Designing a minibinder against a DUF7079 protein

Exposed leucines and aromatic rings give a binder something to bury, but when charged side chains and bare backbone lie beside them, it must cover the oily surface without leaving polar groups stranded away from water. This was the problem posed by a largely helical site on a DUF7079 domain-containing protein from Zooshikellaceae. All structures and binding outcomes described here came from computation, and none was measured.

The target sequence was: MKKQQQEYYEIAWYSISELFLDTELKGLELKFIAKQLLQTPFTESELNEILIYDVAPVCYGNLLATTGVWEGFDKEWLFSEIQNNKSKNQKIFRLKCKLIKCFYGSALQSQWTIVLEKLRNLRSDCSIP

The starting binder, 75 residues long, was: MSEELYERKLELGAEIFKKMLAFLERVKKSKEEDKQIMAMITLEMIKFIYNNGLLSEEGKREYERIKREVRRANQ

Folding the sequences together gives this model.
């Protein structure tokens, strides 16, 4: 992976991981996530793939713990776990990711939809001279 | 973390667990390989919850019951 491409992935990984923190995410927090993603060239489809297959399988357990991470995931840990997952059997691993998506459900998906909407708006503003 | 945020977290966790159980109940007797694989993956995710002390006594009993039923179906 090219060095600059890796830096874009790391921005997306960390920014998306914030959806899984033990904190209430409101419009301003979701817009902040969108602003971080604005730094990346990823399409919405690519960002959906990153959420489902890179971030959620590492971070979903935080939604289930009574005392989870609330200030932010450790970046080195997060990135290492995402990379470790890429060495697994991808047929089985991707099935697991789809199940996780089904289980964390409409609440997290609603927040993600808002992030994508805000990102879309920010990109439209940057395109207008 | 505020008590309101903590309570919302507990409610979300309980909803996720219920969805996992409902999925297992739906597929527990399936002989389809993909559904058997997905059932085993779901059991591993519940095991994570169990090992972290996040299940009520009723939740632990439901997990043990459904685990046995899924194992029998995979034979």
């Amino acid at each position: 992976m090219k060095k600059q491409q890796q830096e874009y992935y790391e921005i997306a990984w960390y920014s998306i991981s914030e959806l899984f923190l033990d904190t209430e995410l409101k419009g301003l927090e979701l817009k902040f996530i969108a602003k971080q993603l604005l730094q990346t060239p990823f399409t919405e489809s690519e960002l959906n793939e990153i959420l489902i297959y890179d971030v959620a399988p590492v971070c979903y357990g935080n939604l289930l713990a009574t005392t989870g991470v609330w200030e932010g995931f450790d970046k080195e840990w997060l990135f290492s776990e995402i990379q470790n997952n890429k060495s697994k059997n991808q047929k089985i691993f991707r099935l697991k990711c789809k199940l996780i998506k089904c289980f964390y459900g409409s609440a997290l998906q609603s927040q993600w939809t808002i992030v994508l909407e805000k990102l879309r708006n920010l990109r439209s503003d940057c395109s207008i001279p | 973390m505020s008590e309101e945020l903590y309570e919302r977290k507990l409610e979300l966790g309980a909803e996720i667990f219920k969805k996992m159980l409902a999925f297992l109940e739906r597929v527990k007797k399936s002989k389809e390989e993909d559904k058997q694989i997905m059932a085993m993956i779901t059991l591993e995710m519940i095991k994570f919850i169990y090992n972290n002390g996040l299940l009520s006594e009723e939740g632990k009993r439901e997990y043990e019951r459904i685990k046995r039923e899924v194992r029998r179906a995979n034979q």

Two binder helices lay across the target's L63, L64, L99 and F103, and the first also reached target loops carrying D22 and A65. In each round, a script made one or more substitutions in the running best, initially the starting binder, and the variant was compared with it.

Round 1 combined G13A and M20A in the first helix with Y50K in the second. G13 had grazed the target's L64, M20 had rested against its F103, and Y50 had made no lasting contact. The variant was predicted to bind more tightly and became the running best. The alanines kept the same partners, and K50 stayed clear of the target. Binder R8 now met target E24 and binder K9 gained a hydrogen bond to the backbone of target T66, although binder F23 left target L99. Alanine favors a helix more than glycine does, which may have helped, but no single substitution could be credited.

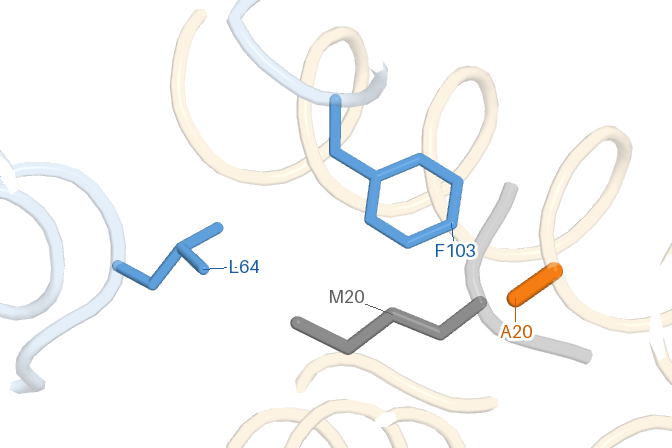
M20A is shown near target L64 and F103, with the old side chain gray, the new one orange and target residues blue. Throughout, dashed lines are the polar contacts of just the one model drawn; a bond that most other predictions lack is treated as absent in the text.

Round 2 tried A20E, at the alanine lying against the target's F103. The prediction was a large loss in affinity. The variant could not be placed on the target with confidence, so it offered no contacts to interpret. A carboxylate pressed against a phenyl ring gives up water without gaining a partner, which was the likely cost.

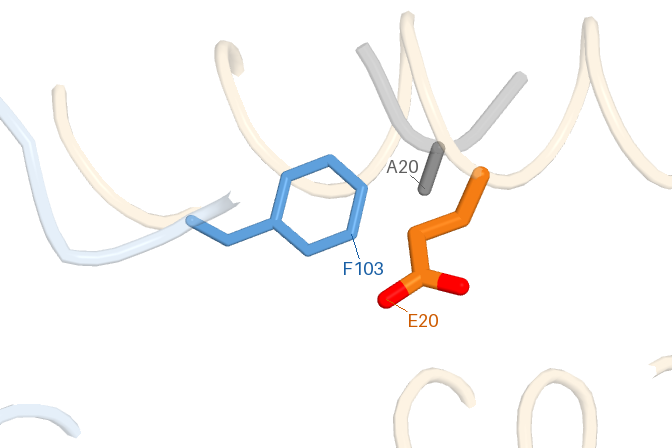
A20E is shown beside target F103.

Round 3 made I16H in the first helix, where isoleucine had touched the target's Y60, L64 and F103. Against the running best, the variant lost heavily on predicted affinity. Histidine still touched Y60 and F103, and even formed hydrogen bonds to Y60 and the F103 backbone, but it no longer reached L64. The new bonds apparently did not repay the cost of putting a polar ring in an oily pocket.

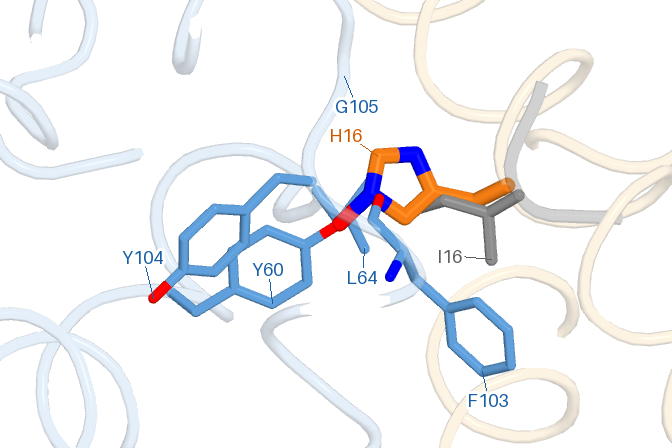
I16H is shown among target Y60, L64, F103 and Y104.

Round 4 introduced L5Y near the start of the first helix, where leucine had leaned on the target's loop residues D22 and T23. For this variant, computed affinity fell sharply. No reliable binding arrangement emerged. A broad, rigid ring may have been difficult to fit so close to the loop.

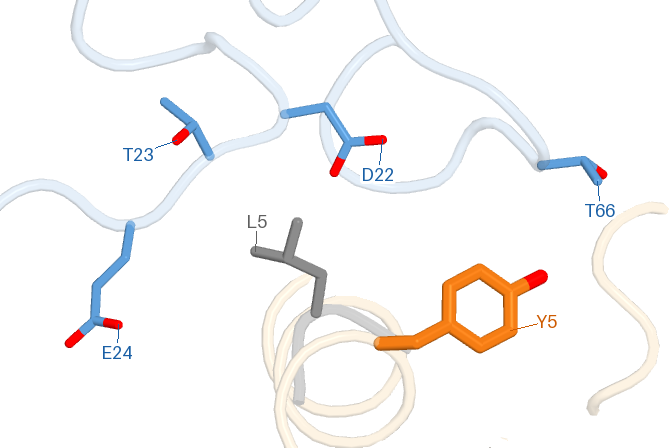
L5Y is shown near target D22, T23 and E24, with the variant laid onto the earlier design's pose.

Round 5 tested N52Y at the end of the second helix. The asparagine had touched the target's L64 and A65 and formed hydrogen bonds with T66, including its backbone. With N52Y, the binder was expected to grip the target far less well. Its position on the target became uncertain. Tyrosine probably could not reproduce the bonds of a compact amide, since its hydroxyl sits at the far end of a bulky ring.

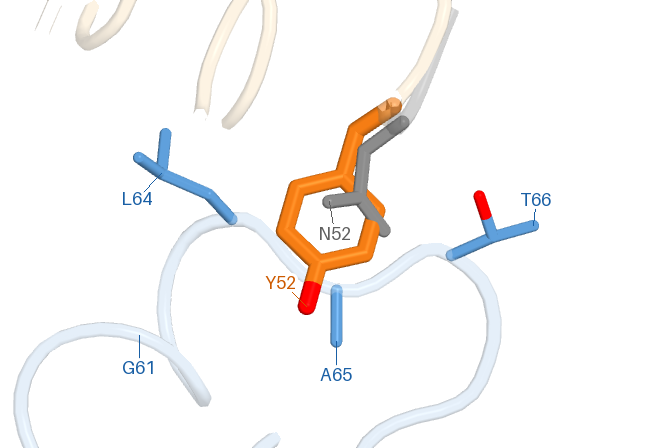
N52Y is shown near target L64, A65 and T66.

Round 6 made L54N in the loop after the second helix, where leucine had lain against the target's L64. As I read the prediction, this was a large loss for binding. No dependable complex was obtained. Asparagine is close to leucine in size but polar, so the likely trouble was the removal of nonpolar cover from L64.

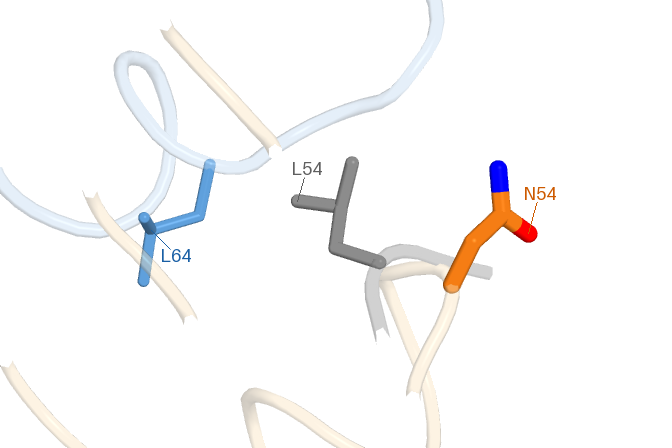
L54N is shown beside target L64.

Round 7 tried K9T in the first helix. The lysine had formed a salt bridge with the target's D22 and hydrogen bonds to the backbone of its A65 and T66. The variant was predicted to bind far less tightly, and it had no well-defined placement. Lysine carries a positive charge on a long tether, which let it join two target loops. Short, neutral threonine presumably could serve neither.

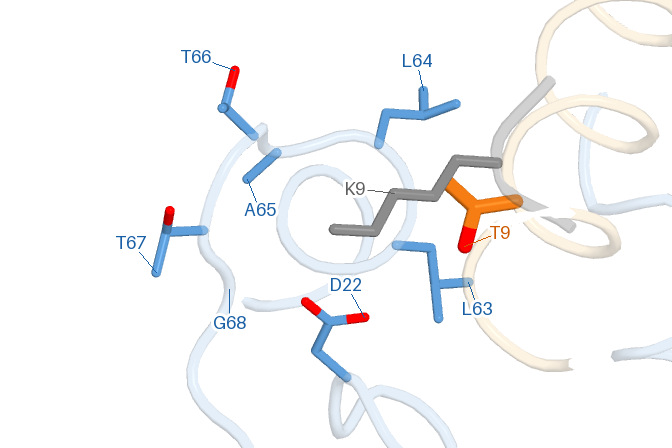
K9T is shown near target D22, A65 and T66, with the variant laid onto the earlier design's pose.

Round 8 combined K19R, A20S and E33R. Binder K19 and A20 had both touched the target's F103, while E33, in the second helix, had only brushed its K91. The computed result was a loss in affinity. R19 kept F103 and added a hydrogen bond to the backbone of target C102, but S20 hardly reached the ring, binder T42 lost it, and R33 found no partner. K9 also lost its bond to target T66. Thinner coverage of F103 was a plausible cause, though the substitutions were not separated.

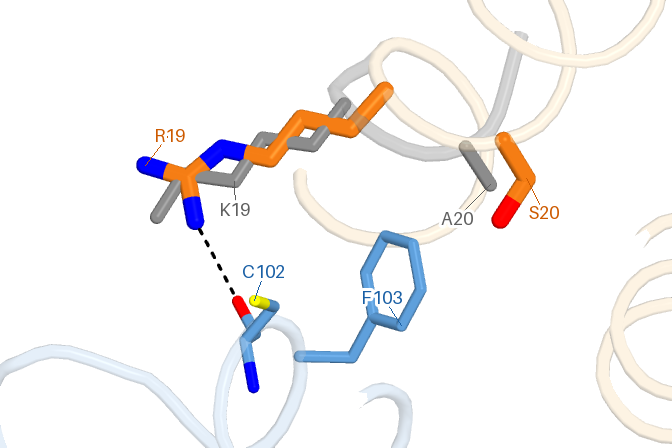
K19R and A20S are shown beside target C102 and F103.

Round 9 made M40L, at a second-helix position with no persistent target contact. Against the running best, the variant tied on predicted affinity and was not kept. Leucine also stayed out of the interface, while nearby M38 picked up target L95. Exchanging similar nonpolar side chains away from the target apparently mattered little.

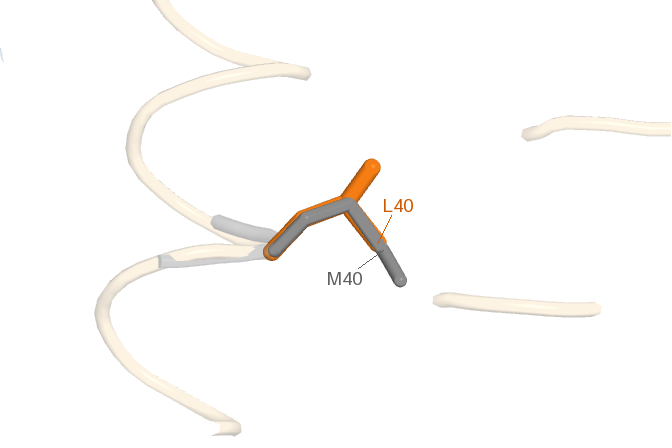
M40L is shown with no target residue close enough to be drawn.

Round 10 brought together L5K, I41Y and T42V. L5 had touched the target's D22 and T23, I41 its K96 and L99, and T42 its F103. For this variant, modelled affinity stayed about level, and the running best stood. K5 kept touching D22 and bonded to its backbone, while Y41 and V42 retained their partners. Binder D34 lost a salt bridge to target K91, and binder I37 left target I92. These positions seemed to allow some latitude, although gains and losses could have cancelled.

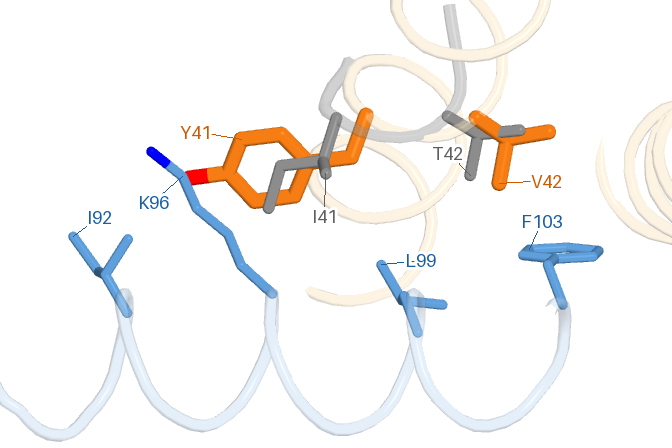
I41Y and T42V are shown near target K96, L99 and F103.

Round 11 tested E4D, at a first-helix glutamate that had sat close to the like-charged target E24. With E4D, the binder was expected to grip about as well as before, and the substitution was not adopted. The shorter aspartate no longer approached the target. Any repulsion it relieved was probably weak, as is common between charges exposed to water.

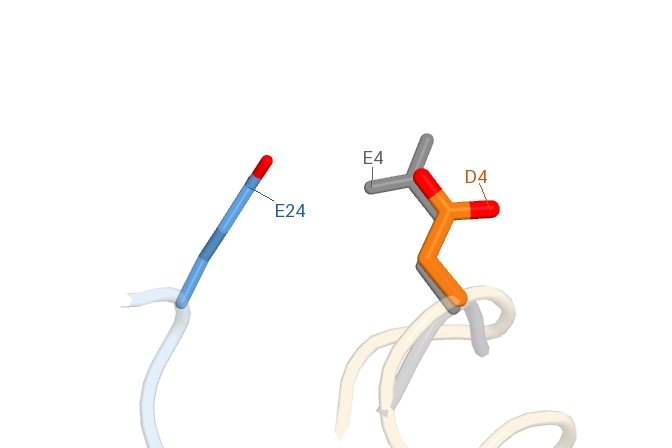
E4D is shown near target E24.

Round 12 combined L5T, K9Q and E15D along the first helix. L5 had met the target's D22 and T23, K9 its D22, A65 and T66, and E15 had made a hydrogen bond to the backbone of its S106. I took the prediction as a large loss for binding. The modelled placement was unreliable. Removing the charge at position 9 may have sufficed, given K9T, but the other two substitutions could also have contributed.

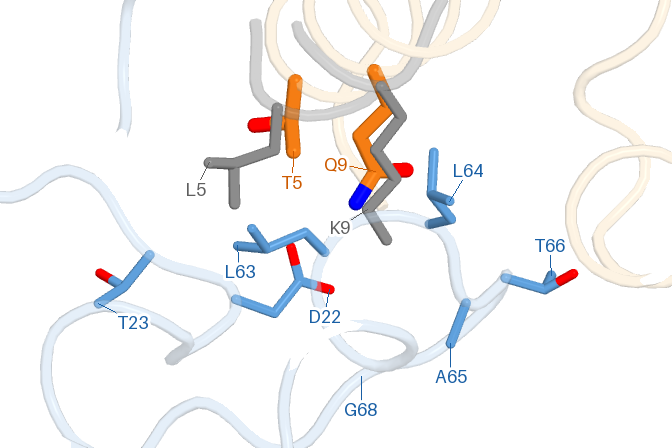
K9Q and L5T are shown near target D22, T23, A65 and T66, with the variant laid onto the earlier design's pose.

Round 13 made L12F, E15T and I16M. L12 had covered the target's L63 and L64, E15 had bonded to its S106, and I16 had touched its Y60, L64 and F103. The variant was predicted to bind less tightly. F12 extended its reach to target Y104 and G105, but T15 made no contact and M16 lost Y60. Further along, binder L5, R8 and K9 lost their links to target T23, E24 and T66, respectively. The larger ring may have nudged the helix away from these loops, though its effect was not isolated.

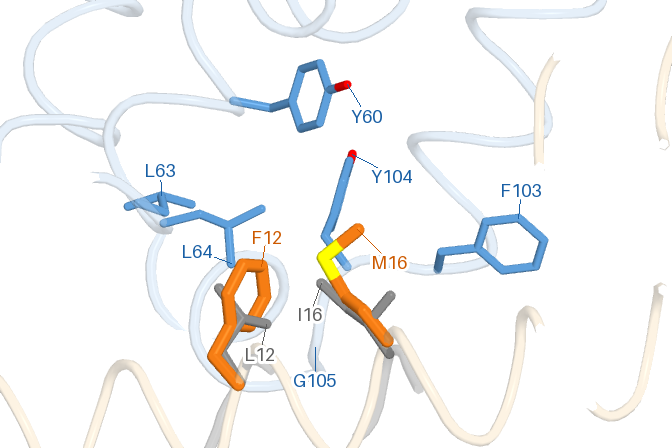
L12F and I16M are shown among target Y60, L63, L64, F103 and Y104.

Round 14 tried L5H, K9E and E33D. L5 had rested on the target's D22 and T23, K9 had linked its D22 to the A65 and T66 backbone, and E33 had skimmed its K91. The calculation gave a large loss in affinity, with no trustworthy structure for the complex. Glutamate at position 9 would face an aspartate and backbone oxygens, turning attraction into repulsion. That made K9E the likeliest cause, though it was not tested alone.

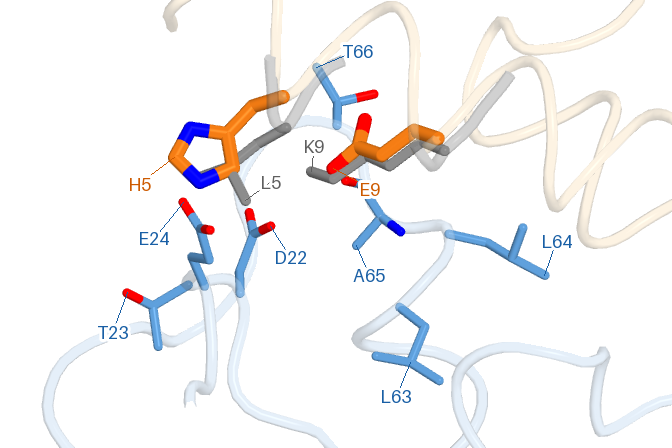
K9E and L5H are shown near target D22, T23, A65 and T66, with the variant laid onto the earlier design's pose.

Round 15 paired L21M with N52Q. L21, in the first helix, had made no regular target contact, while N52 had touched the target's L64 and A65 and bonded to its T66. Against the running best, the variant won on predicted affinity, and both substitutions were carried forward. M21 remained off the interface. Q52 gave up L64 but kept A65 and the hydrogen bonds to T66. The longer amide may have made those bonds more comfortably, but a contribution from M21 could not be excluded. Binder M38 also gained target L95, as it had in round 9 without benefit.

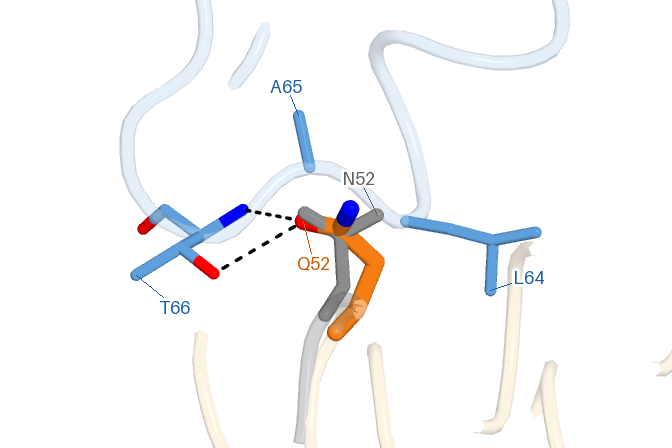
N52Q is shown near target L64, A65 and T66.

Round 16 combined R8I and E15Y in the first helix. R8 had lain against the target's E24, and E15 had formed hydrogen bonds with its S106, including the backbone. For this variant, predicted affinity dropped steeply, and no convincing bound position was found. Both substitutions replaced a flexible, charged side chain with a more hydrophobic one opposite a polar partner. Either mismatch could have been responsible.

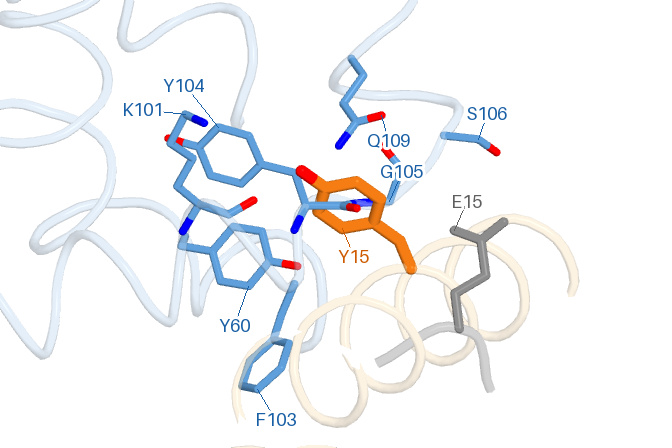
E15Y is shown near target F103, G105 and S106, with the variant laid onto the earlier design's pose.

Round 17 made D34W in the second helix, where aspartate had formed a salt bridge with the target's K91 and touched its L95. With D34W, the binder was modelled as gripping the target less well. Despite its size, tryptophan made no stable contact, so it apparently gave up both interactions for nothing. The salt bridge may not have been the whole explanation, since it had also disappeared in the tied variant of round 10.

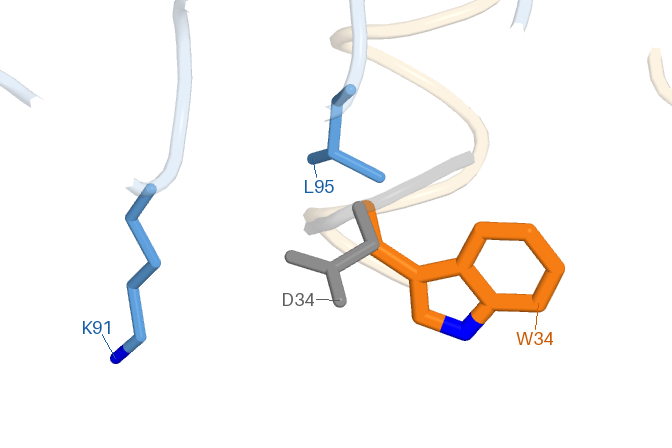
D34W is shown near target K91 and L95.

Round 18 paired I37Y with Q52M in the second helix. I37 had touched the target's I92, while Q52 had touched its A65 and bonded to its T66. To my eye, the predicted result was a large loss for binding. The binder's placement was too uncertain to interpret. Methionine resembles glutamine in length but lacks the amide, so lost bonds to T66 would fit both this result and N52Y. Crowding by Y37 remained another possibility.

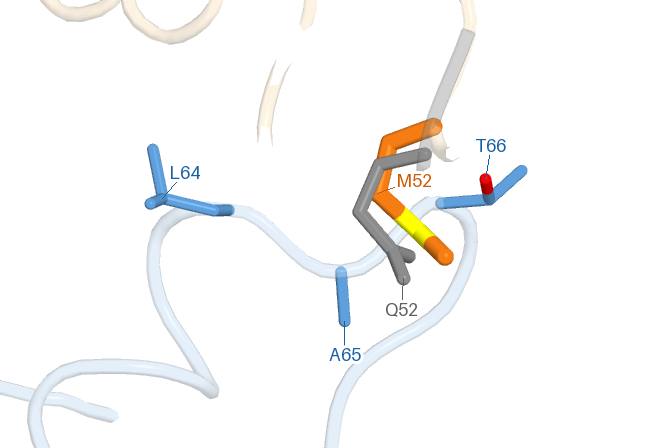
Q52M is shown near target L64, A65 and T66.

Round 19 tested N51E, at a second-helix asparagine with no sustained target contact. The variant was predicted to bind far more tightly and became the running best. E51 did not touch the target either. Elsewhere, binder K9, L12 and F23 gained contacts with target L64, A107 and L99, respectively, while binder E15 lost its bond to the S106 backbone and binder F48 left L64. These shifts did not clearly explain so large a gain. Glutamate suits a helix better than asparagine, so it may have steadied the segment carrying Q52.

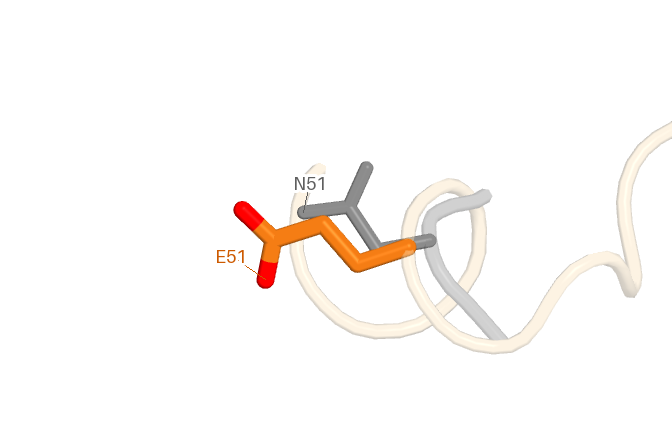
N51E is shown with no target residue close enough to be drawn.

The best design overall carried G13A, M20A, L21M, Y50K, N51E and N52Q. It was predicted to bind far more tightly than the starting binder, through a confidently modelled interface.

Its sequence was: MSEELYERKLELAAEIFKKAMAFLERVKKSKEEDKQIMAMITLEMIKFIKEQGLLSEEGKREYERIKREVRRANQ

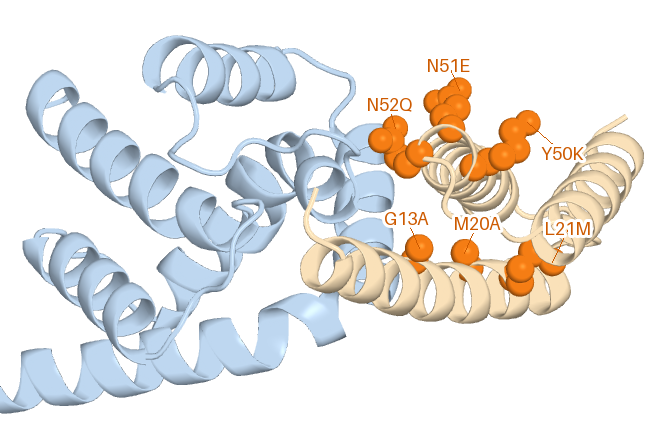
The whole final complex is shown with the target pale blue, the binder pale orange and the side chains that differ from the start as orange spheres.

Taken together, the predictions favored nonpolar cover for the middle of this site. Binder L12, I49 and L54 covered target L64, while I16, A20, F23 and M45 gathered around target F103, and M38 and I41 met target L99. Among these, the direct evidence was for an aliphatic side chain at positions 16 and 54 and an uncharged one at 20, where alanine was enough. Polar replacements at those three positions were worth avoiding, even when they added hydrogen bonds.

Around that patch, the predictions favored specific polar partners: lysine at binder position 9 for target D22 and the neighboring backbone, and an amide at 52 for target T66, with glutamine in the best design. They also supported aspartate at 34 near target K91 and, less directly, R8 and E15 facing target E24 and S106. Aromatic rings at binder positions 5, 34 and 52 were disfavored, as was every variant that removed the positive charge at 9. Just outside the interface, the predictions strongly favored glutamate at 51, so this target also rewarded attention to a residue that did not touch it.